The target was a polymerase nucleotidyl transferase domain-containing protein from Pseudomonadota.

Target sequence: MHLSIAQARDALAALCRRHHIERLEVFGSAARGDDFKPQSDADLLVSFEPGYRVGLDEWDAARRDFEALLGRRVDLVQAGAVRNPFVLRQIERERELLYAA

Starting nanobody, numbered sequentially along its chain: QVQLVESGGGSVQAGGSLRLSCAASGRTDSVNYMAWFRQAPGKERENVAVIVLKIDIAYYAESVKGRFTISRDNAKNTVYLQMNSLKPEDTAVYYCAALEKKYFDYYDASSYQYWGQGTQVTVSS

Modelled complex:
């Protein structure tokens, strides 16, 4: 896990609580810690609390707040929404836990 | 243009507390991050704390976590650094900094566009 993500763990937890997120994980270059540059996107895997309805506005607000927190673009991906088996295998290999309620 | 003025530095005994203030003036509505940095003699300037103004959430260097708190006054353009349980190794010039850009490494001093003059903090054994 890249240091800039690891250092943000407590702040990420606060933001998860604000946005009704029960589980947050990192994958991709930020999780591997290789080739993660200042302009690199952060790939985040999110699960919202059961019963929390997530529309476009709620999704966009969460993504924008993670971007402000991390100082970079964020690719926010909902857990269970990925259907491509090659992408799923990559995520399973790389994923690291940041926050669990 | 943003002008930053620090105050509140001084000398204290180890275990003591100080509160630094950073008053911002000018075109402050475009500032996204404010931060405290410090520089001890013979060392590189290092990040101490950052506040992300849009979401009002703070970061801390590991060396100060649990002892220092960055905050702001919503009614004023002022950011504070409350420093508790001070140690001799906290002795440094403390600088307030501000950053307007949205996508930068906010813990890196080279990213910051505006700087205060610095205030000396000295912690005696």
């Amino acid at each position: 896990m890249h240091l800039s993500i690891a250092q943000a763990r407590d702040a990420l937890a606060a933001l998860c609580r604000r946005h009704h997120i029960e589980r947050l994980e990192v994958f991709g270059s930020a999780a591997r810690g290789d080739d993660f540059k200042p302009q690199s996107d952060a790939d985040l895997l999110v699960s919202f609390e059961p019963g929390y309805r997530v529309g476009l506005d709620e999704w966009d607000a969460a993504r924008r707040d993670f971007e402000a927190l991390l100082g970079r673009r964020v690719d926010l991906v909902q857990a269970g929404a990925v259907r491509n088996p090659f992408v799923l295998r990559q995520i399973e290999r790389e994923r690291e836990l940041l926050y669990a309620a | 243009q943003v002008q930053l003025v620090e105050s509140g530095g001084g000398s204290v005994q180890a275990g003591g507390s100080l509160r630094l203030s950073c008053a911002a003036s000018g075109r402050t509505d475009s500032v996204n991050y404010m931060a405290w940095f410090r520089q001890a003699p013979g060392k590189e300037r290092e990040n101490v704390a950052v506040i992300v103004l849009k979401i009002d959430i703070a970061y801390y260097a590991e060396s100060v976590k649990g002892r220092f708190t960055i905050s702001r006054d919503n009614a004023k353009n002022t950011v504070y650094l409350q420093m508790n349980s001070l140690k001799p190794e906290d002795t440094a010039v403390y600088y307030c900094a501000a950053l307007e850009k949205k996508y930068f490494d906010y813990y890196d001093a080279s990213s910051y566009q505006y700087w205060g003059q610095g205030t000396q903090v000295t912690v005696s054994s």

All structures and changes in binding described here were predicted by a computational model, not measured.

## Trial 1

The first trial applied I57G+Y103F+F104P to the starting design, the initial incumbent. In CDR2, I57 packed against the target's A11, L15 and R18. In CDR3, Y103 hydrogen-bonded to target E67 and lay against R72 and R73, while F104 grazed G71. The variant ranked lower, with no reliable binding pose. Losing a hydrophobic side chain, removing a hydroxyl or constraining the loop with proline could each have been responsible.

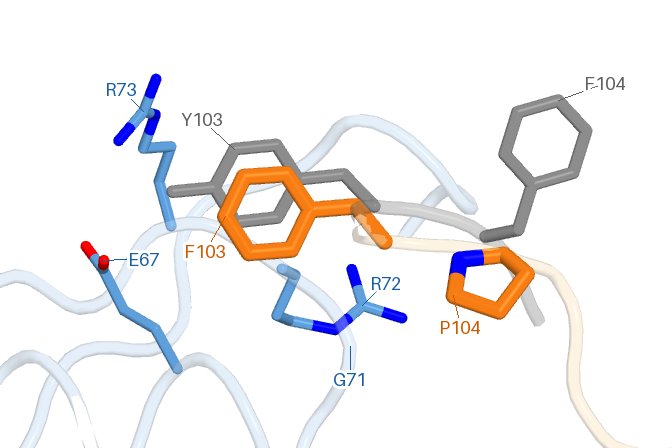
Y103F and F104P near target E67, G71, R72 and R73, with old side chains in gray, new ones in orange and target residues in blue. In every panel, a dashed line is a polar contact in that particular model; only those that persist from model to model count as bonds in the text.

## Trial 2

N32E+Y33F+D105Y altered CDR1 and CDR3. N32 had no persistent contact, Y33 hydrogen-bonded to the backbone of target A68, and D105 touched target P38 and formed a salt bridge with R72. This design scored below the incumbent and could not be placed with confidence. Phenylalanine lacks the hydroxyl and tyrosine the charge, so either polar interaction may have been missed.

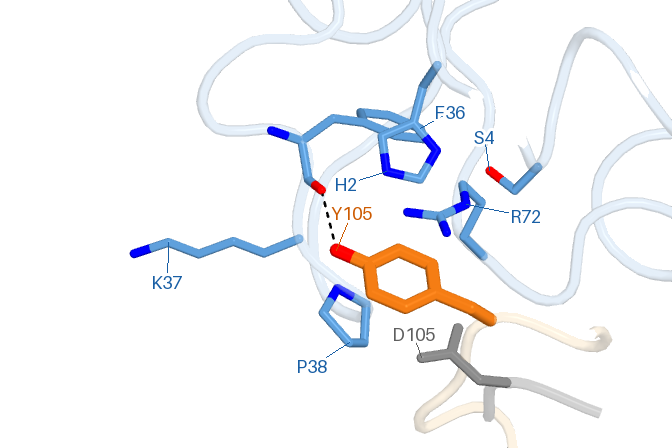
D105Y beside target S4, P38 and R72.

## Trial 3

Y106L replaced a CDR3 tyrosine that hydrogen-bonded to the backbone of target L69 and rested on L69, L70 and G71. The mutant ranked lower. Its pose was uncertain, but leucine cannot make a side-chain hydrogen bond, which may have mattered in the starting loop.

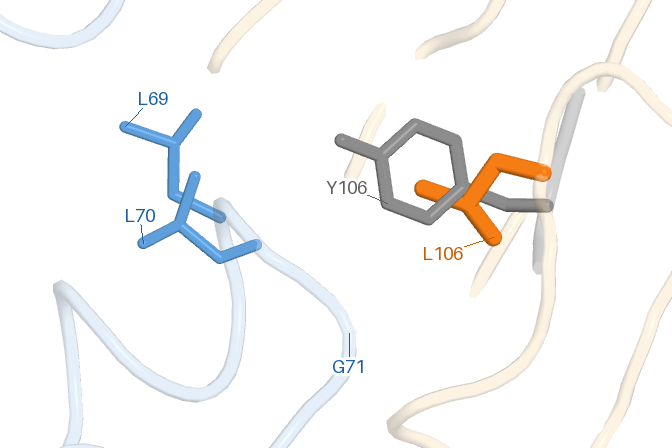
Y106L laid onto the earlier design's pose, beside target L69, L70 and G71.

## Trial 4

V52M+Y59W+Y106Q combined another change to that tyrosine with two in CDR2. V52 packed against target A68, and Y59 against A8 and L69, also hydrogen-bonding to the L69 backbone. The combination scored below the incumbent. No dependable pose emerged, and crowding of the target helices by the larger CDR2 side chains was only one possible cause.

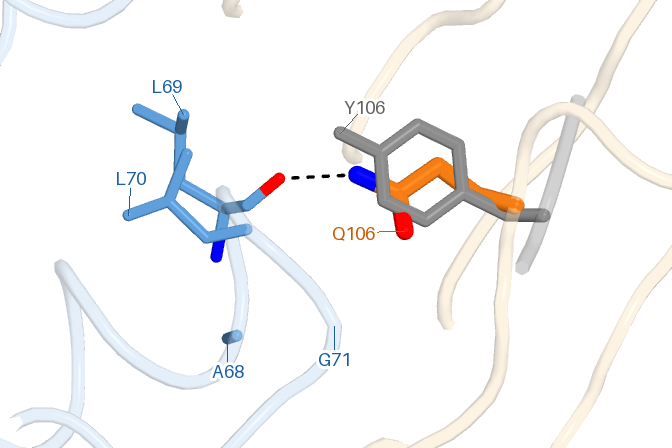
Y106Q beside target residues A68 to G71.

## Trial 5

In V31I+Y106P+Y112W, only Y106, on the target's L69 to G71, had been in steady contact. The design ranked lower and its placement was unresolved. Proline removes the aromatic ring and restricts the backbone, making it a plausible but unproven cause.

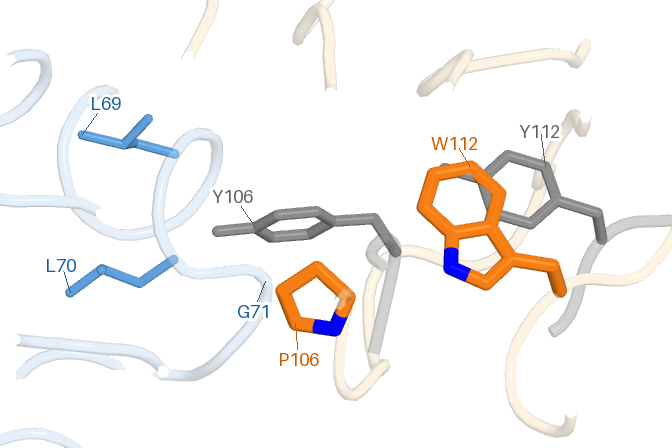
Y106P and Y112W, shown with target L69, L70 and G71.

## Trial 6

K54Y changed a CDR2 lysine that only brushed the target's R64, D65 and A68. It scored below the incumbent, again without a trustworthy pose. Such marginal contacts did not explain the decline.

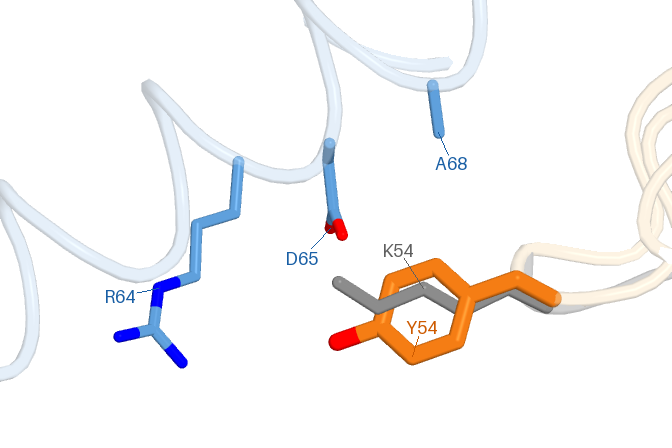
K54Y near target R64, D65 and A68.

## Trial 7

Y33Q+I55V+D105Q revisited the residues bonded to target A68 and R72. It also shortened I55 in CDR2, which packed against target D65 and L69 and hydrogen-bonded through its backbone to R18. The result ranked lower, and no pose was well supported. Shorter reach at positions 33 and 55, or the lost charge at 105, could have accounted for this.

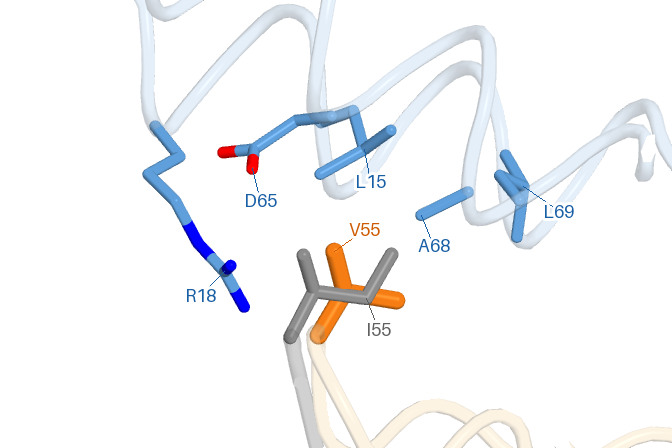
I55V among target L15, R18, D65, A68 and L69.

## Trial 8

Y106H put histidine in place of the tyrosine lying along the target's L69 to G71. The mutant ranked higher and became the incumbent. H106 kept the hydrogen bond to the L69 backbone, while its packing narrowed to L70. A smaller ring that could still donate a hydrogen bond apparently suited this end of the target helix.

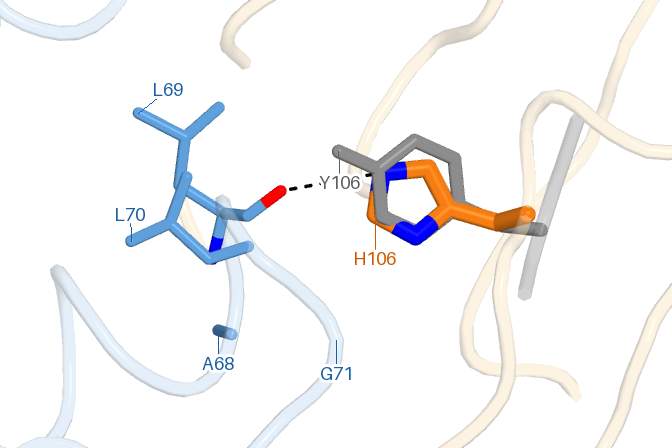
Y106H beside target residues A68 to G71.

## Trial 9

I57P targeted the isoleucine resting on the target's A11, L15 and R18. It scored far below the incumbent, and the model found no convincing pose. Proline probably distorted the CDR2 backbone, besides covering less of the target helix.

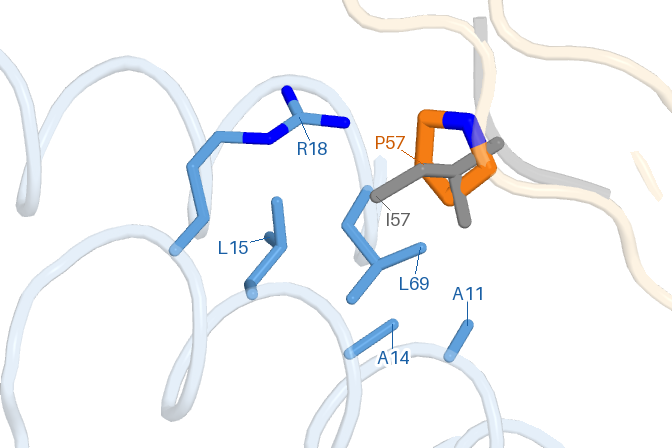
I57P facing target A11, A14, L15 and R18.

## Trial 10

F104G+D108L changed two CDR3 residues. In the incumbent, F104 made a backbone-to-backbone hydrogen bond with target G71, and D108 had no steady contact. The pair ranked higher and was carried forward.

G104 preserved the bond, and L108 stayed clear of the target. Binder Y59 gained packing on target Q7, and Y103 on G71, while binder K54 no longer sat near the like-charged target R64. H106 lost its packing on target L70. Glycine may have let the loop settle more comfortably, although the two mutations were not separated.

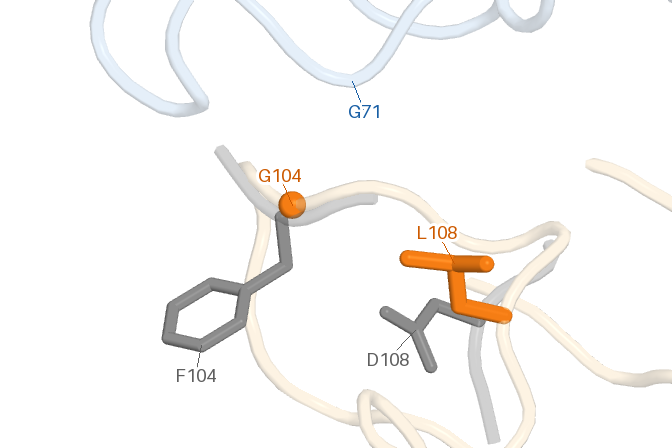
F104G and D108L, shown with target G71.

## Trial 11

Next came I57M+H106L+Y107L. I57 lay on the target's A11, L15 and R18, H106 hydrogen-bonded to the L69 backbone, and Y107 in CDR3 packed against S4 and Q7. The variant scored above the incumbent and replaced it.

M57 now covered target A14 and L15, L106 packed on L70 and G71, and L107 reached L3 as well as S4 and Q7. Binder Y59 recovered its packing on target A8 and its bond to the L69 backbone, and D105 its contact with P38. Binder I55 lost its contacts with target R18 and D65. Aliphatic side chains plausibly fitted this leucine- and alanine-rich surface. Since leucine at 106 had ranked lower in trial 3, its value seemed to depend on the surrounding residues.

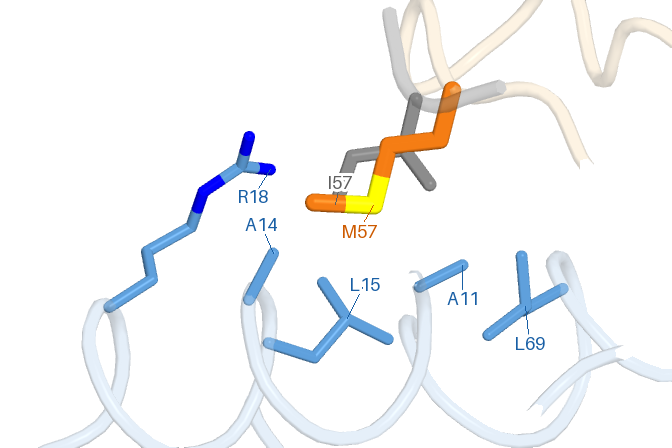
I57M facing target A11, A14, L15 and R18.

## Trial 12

Y33D+I55V+L107F affected all three CDRs. Y33 bonded to the backbone of target A68, I55 now sat against L15, A68 and L69, and L107 against L3, S4 and Q7. The design ranked far lower and lacked a credible pose. Aspartate probably could not replace the tyrosine's bond, and the other mutations may have disturbed hydrophobic packing.

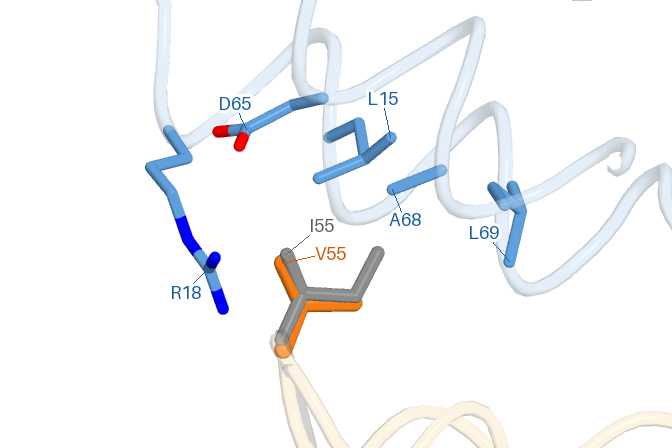
I55V laid onto the earlier design's pose, among target L15, A68 and L69.

## Trial 13

K102N+Y103S+G104W rewrote a stretch of CDR3 in which K102 skimmed target G71, Y103 packed on R72 and R73, and G104 bonded to the G71 backbone. This variant scored far below the incumbent.

N102 remained peripheral, S103 merely grazed target G71 and R72, and W104 packed on P38 without the backbone bond. Binder D105 lost contact with target P38, although Y59 gained A11. The likely costs were the ring against the arginines and displacement of the loop by tryptophan.

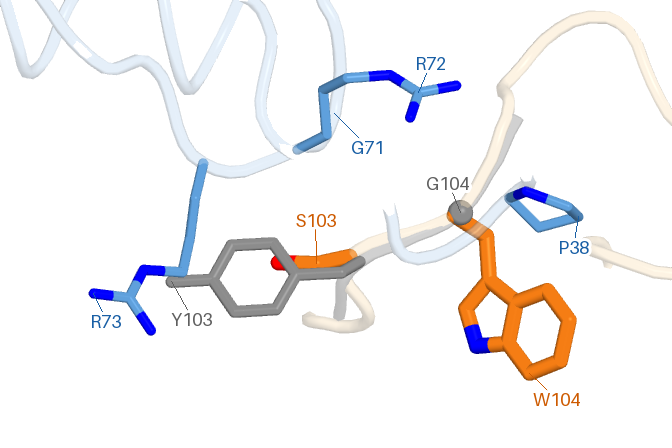
G104W and Y103S near target P38, G71, R72 and R73.

## Trial 14

A58Q+L99T+Q113D lay at the margins: A58 in CDR2 lightly touched target A11, and the two CDR3 residues made no lasting contact. The design ranked higher and became the incumbent. The new side chains were equally peripheral, but binder Y59 gained packing on target A11. The contacts explained little, and any benefit was probably indirect.

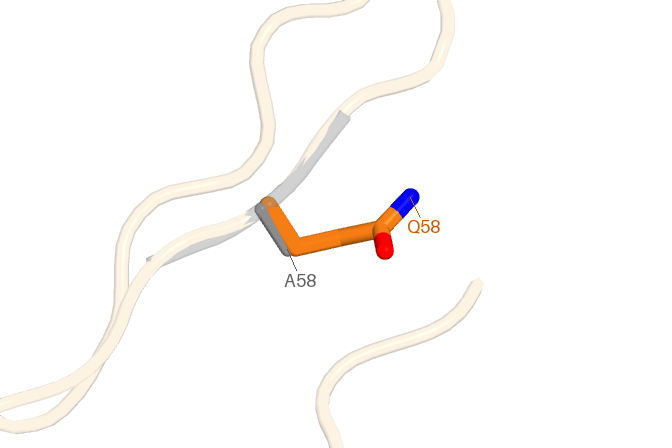
A58Q, with no target residue close enough to be drawn.

## Trial 15

L106E placed an acid where leucine had packed against the target's L70 and G71. The mutant ranked far lower, with no reliable pose. A carboxylate would be costly to bury beside leucine and would be repelled by backbone carbonyls at the helix end.

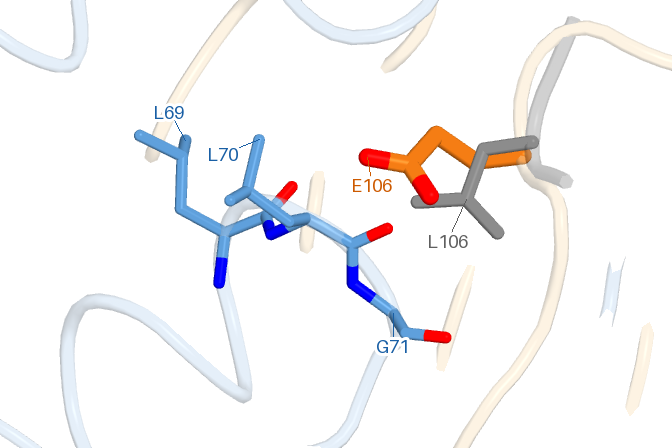
L106E laid onto the earlier design's pose, beside target L69, L70 and G71.

## Trial 16

Y33S+G104N+L107I altered the tyrosine that bonded to and packed on target A68, the glycine bonded to G71, and the leucine on L3, S4 and Q7. It scored far below the incumbent. N104 retained the backbone bond, but S33 had no steady contact and I107 touched only target S4. Serine was presumably too short, and isoleucine branched too near the backbone to match leucine's reach.

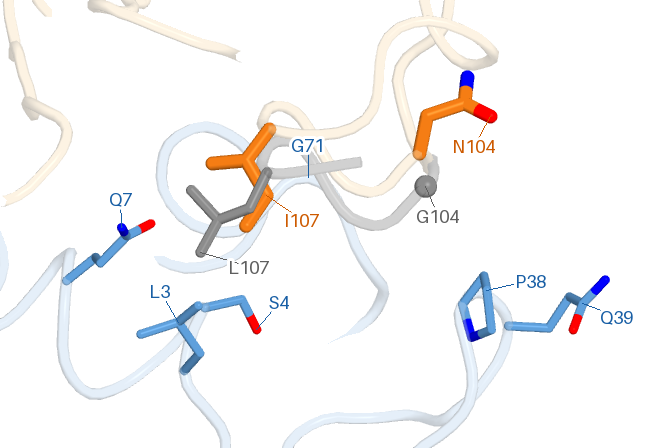
L107I and G104N, shown with target L3, S4, Q7, P38 and G71.

## Trial 17

M57I+D105L+L107Y restored two starting residues and replaced the aspartate that touched target P38 and paired with R72. M57 had covered target A11, A14 and L15, and L107 had covered L3, S4 and Q7. The variant ranked far lower and could not be positioned confidently. Leucine cannot form the salt bridge, but the reversions may also have contributed.

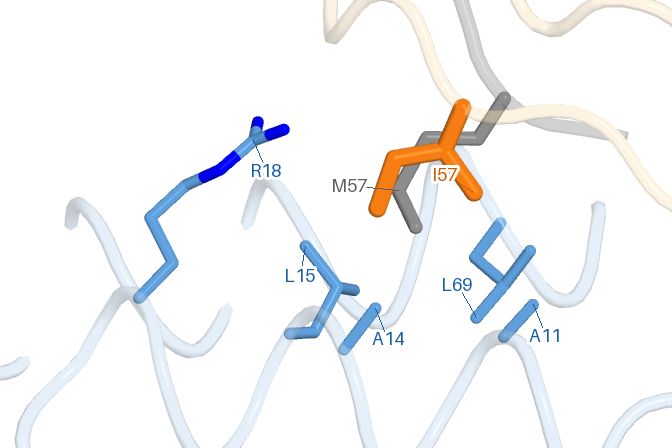
M57I facing target A11, A14, L15 and R18.

## Trial 18

Y103F+D105E+L107I made conservative changes to Y103 on target R72 and R73, D105 on P38 and R72, and L107 on L3, S4 and Q7. Its score fell far below the incumbent's. F103 and E105 kept their predecessors' contacts, including the salt bridge, and added target G71 and S4 respectively, while I107 lost Q7. These modest differences did not explain so large a drop.

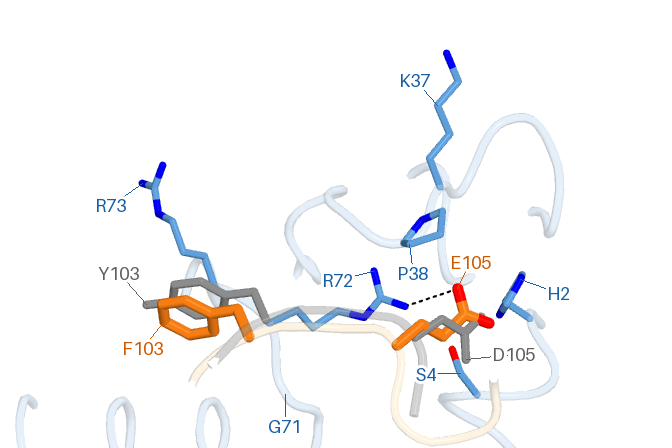
D105E and Y103F near target S4, P38, G71, R72 and R73.

## Trial 19

M57I+K102G+L107Y reverted the methionine on target A11, A14 and L15 and the leucine on L3, S4 and Q7, and removed the lysine skimming G71. The design ranked far lower.

I57 exchanged target A14 for R18, Y107 exchanged Q7 for H2, and G102 remained marginal. Binder Y59 lost its bond to the target L69 backbone, and Y103 its packing on R72 and R73. These distant losses suggested a shifted interface, attributable to no single mutation.

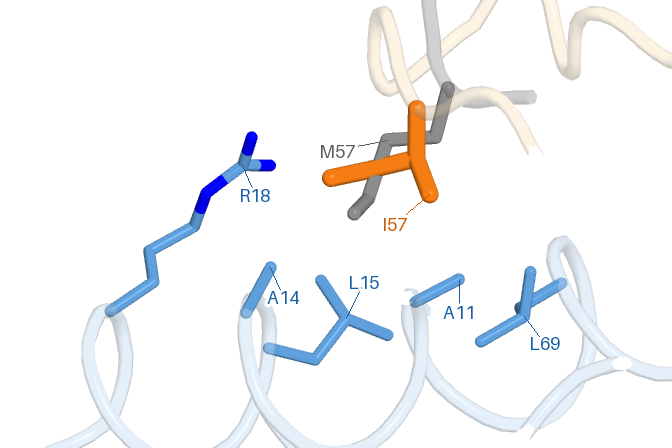
M57I beside target A11, A14, L15, R18 and L69.

## The final design

The best design came from trial 14 and carried I57M+A58Q+L99T+F104G+Y106L+Y107L+D108L+Q113D. It ranked far higher than the start, and its interface was predicted with confidence.

Final sequence: QVQLVESGGGSVQAGGSLRLSCAASGRTDSVNYMAWFRQAPGKERENVAVIVLKIDMQYYAESVKGRFTISRDNAKNTVYLQMNSLKPEDTAVYYCAATEKKYGDLLLASSYDYWGQGTQVTVSS

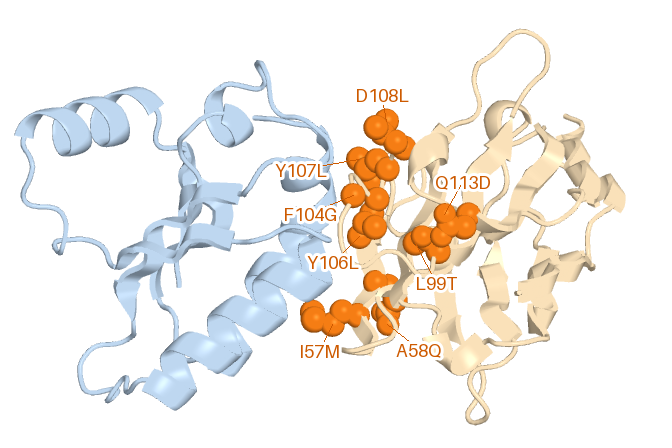
The final complex, with the target in pale blue, the binder in pale orange and side chains differing from the start as orange spheres.

The predictions favored nonpolar coverage of the target's helices: binder V52 and I55 around A68 and L69, M57 on A11, A14 and L15, L106 on L70 and G71, and L107 on L3, S4 and Q7. Tyrosines at binder positions 33 and 59 combined packing with hydrogen bonds to the target backbone at A68 and L69. Along the adjoining target loop, the favored arrangement was binder Y103 against R72 and R73, a compact G104 bonded to G71, and D105 paired with R72. From the framework, N47 hydrogen-bonded to target Q7 and K65 formed a salt bridge with D10.

The clearest changes to avoid, each tested alone, were proline at binder position 57, glutamate at 106 and tyrosine at 54. Every variant that replaced Y33, Y103, D105 or, once installed, L107 also ranked lower, although always alongside other mutations. Position 106 depended on context: the predictions preferred histidine to tyrosine in the starting loop, and accommodated leucine only once other residues had changed.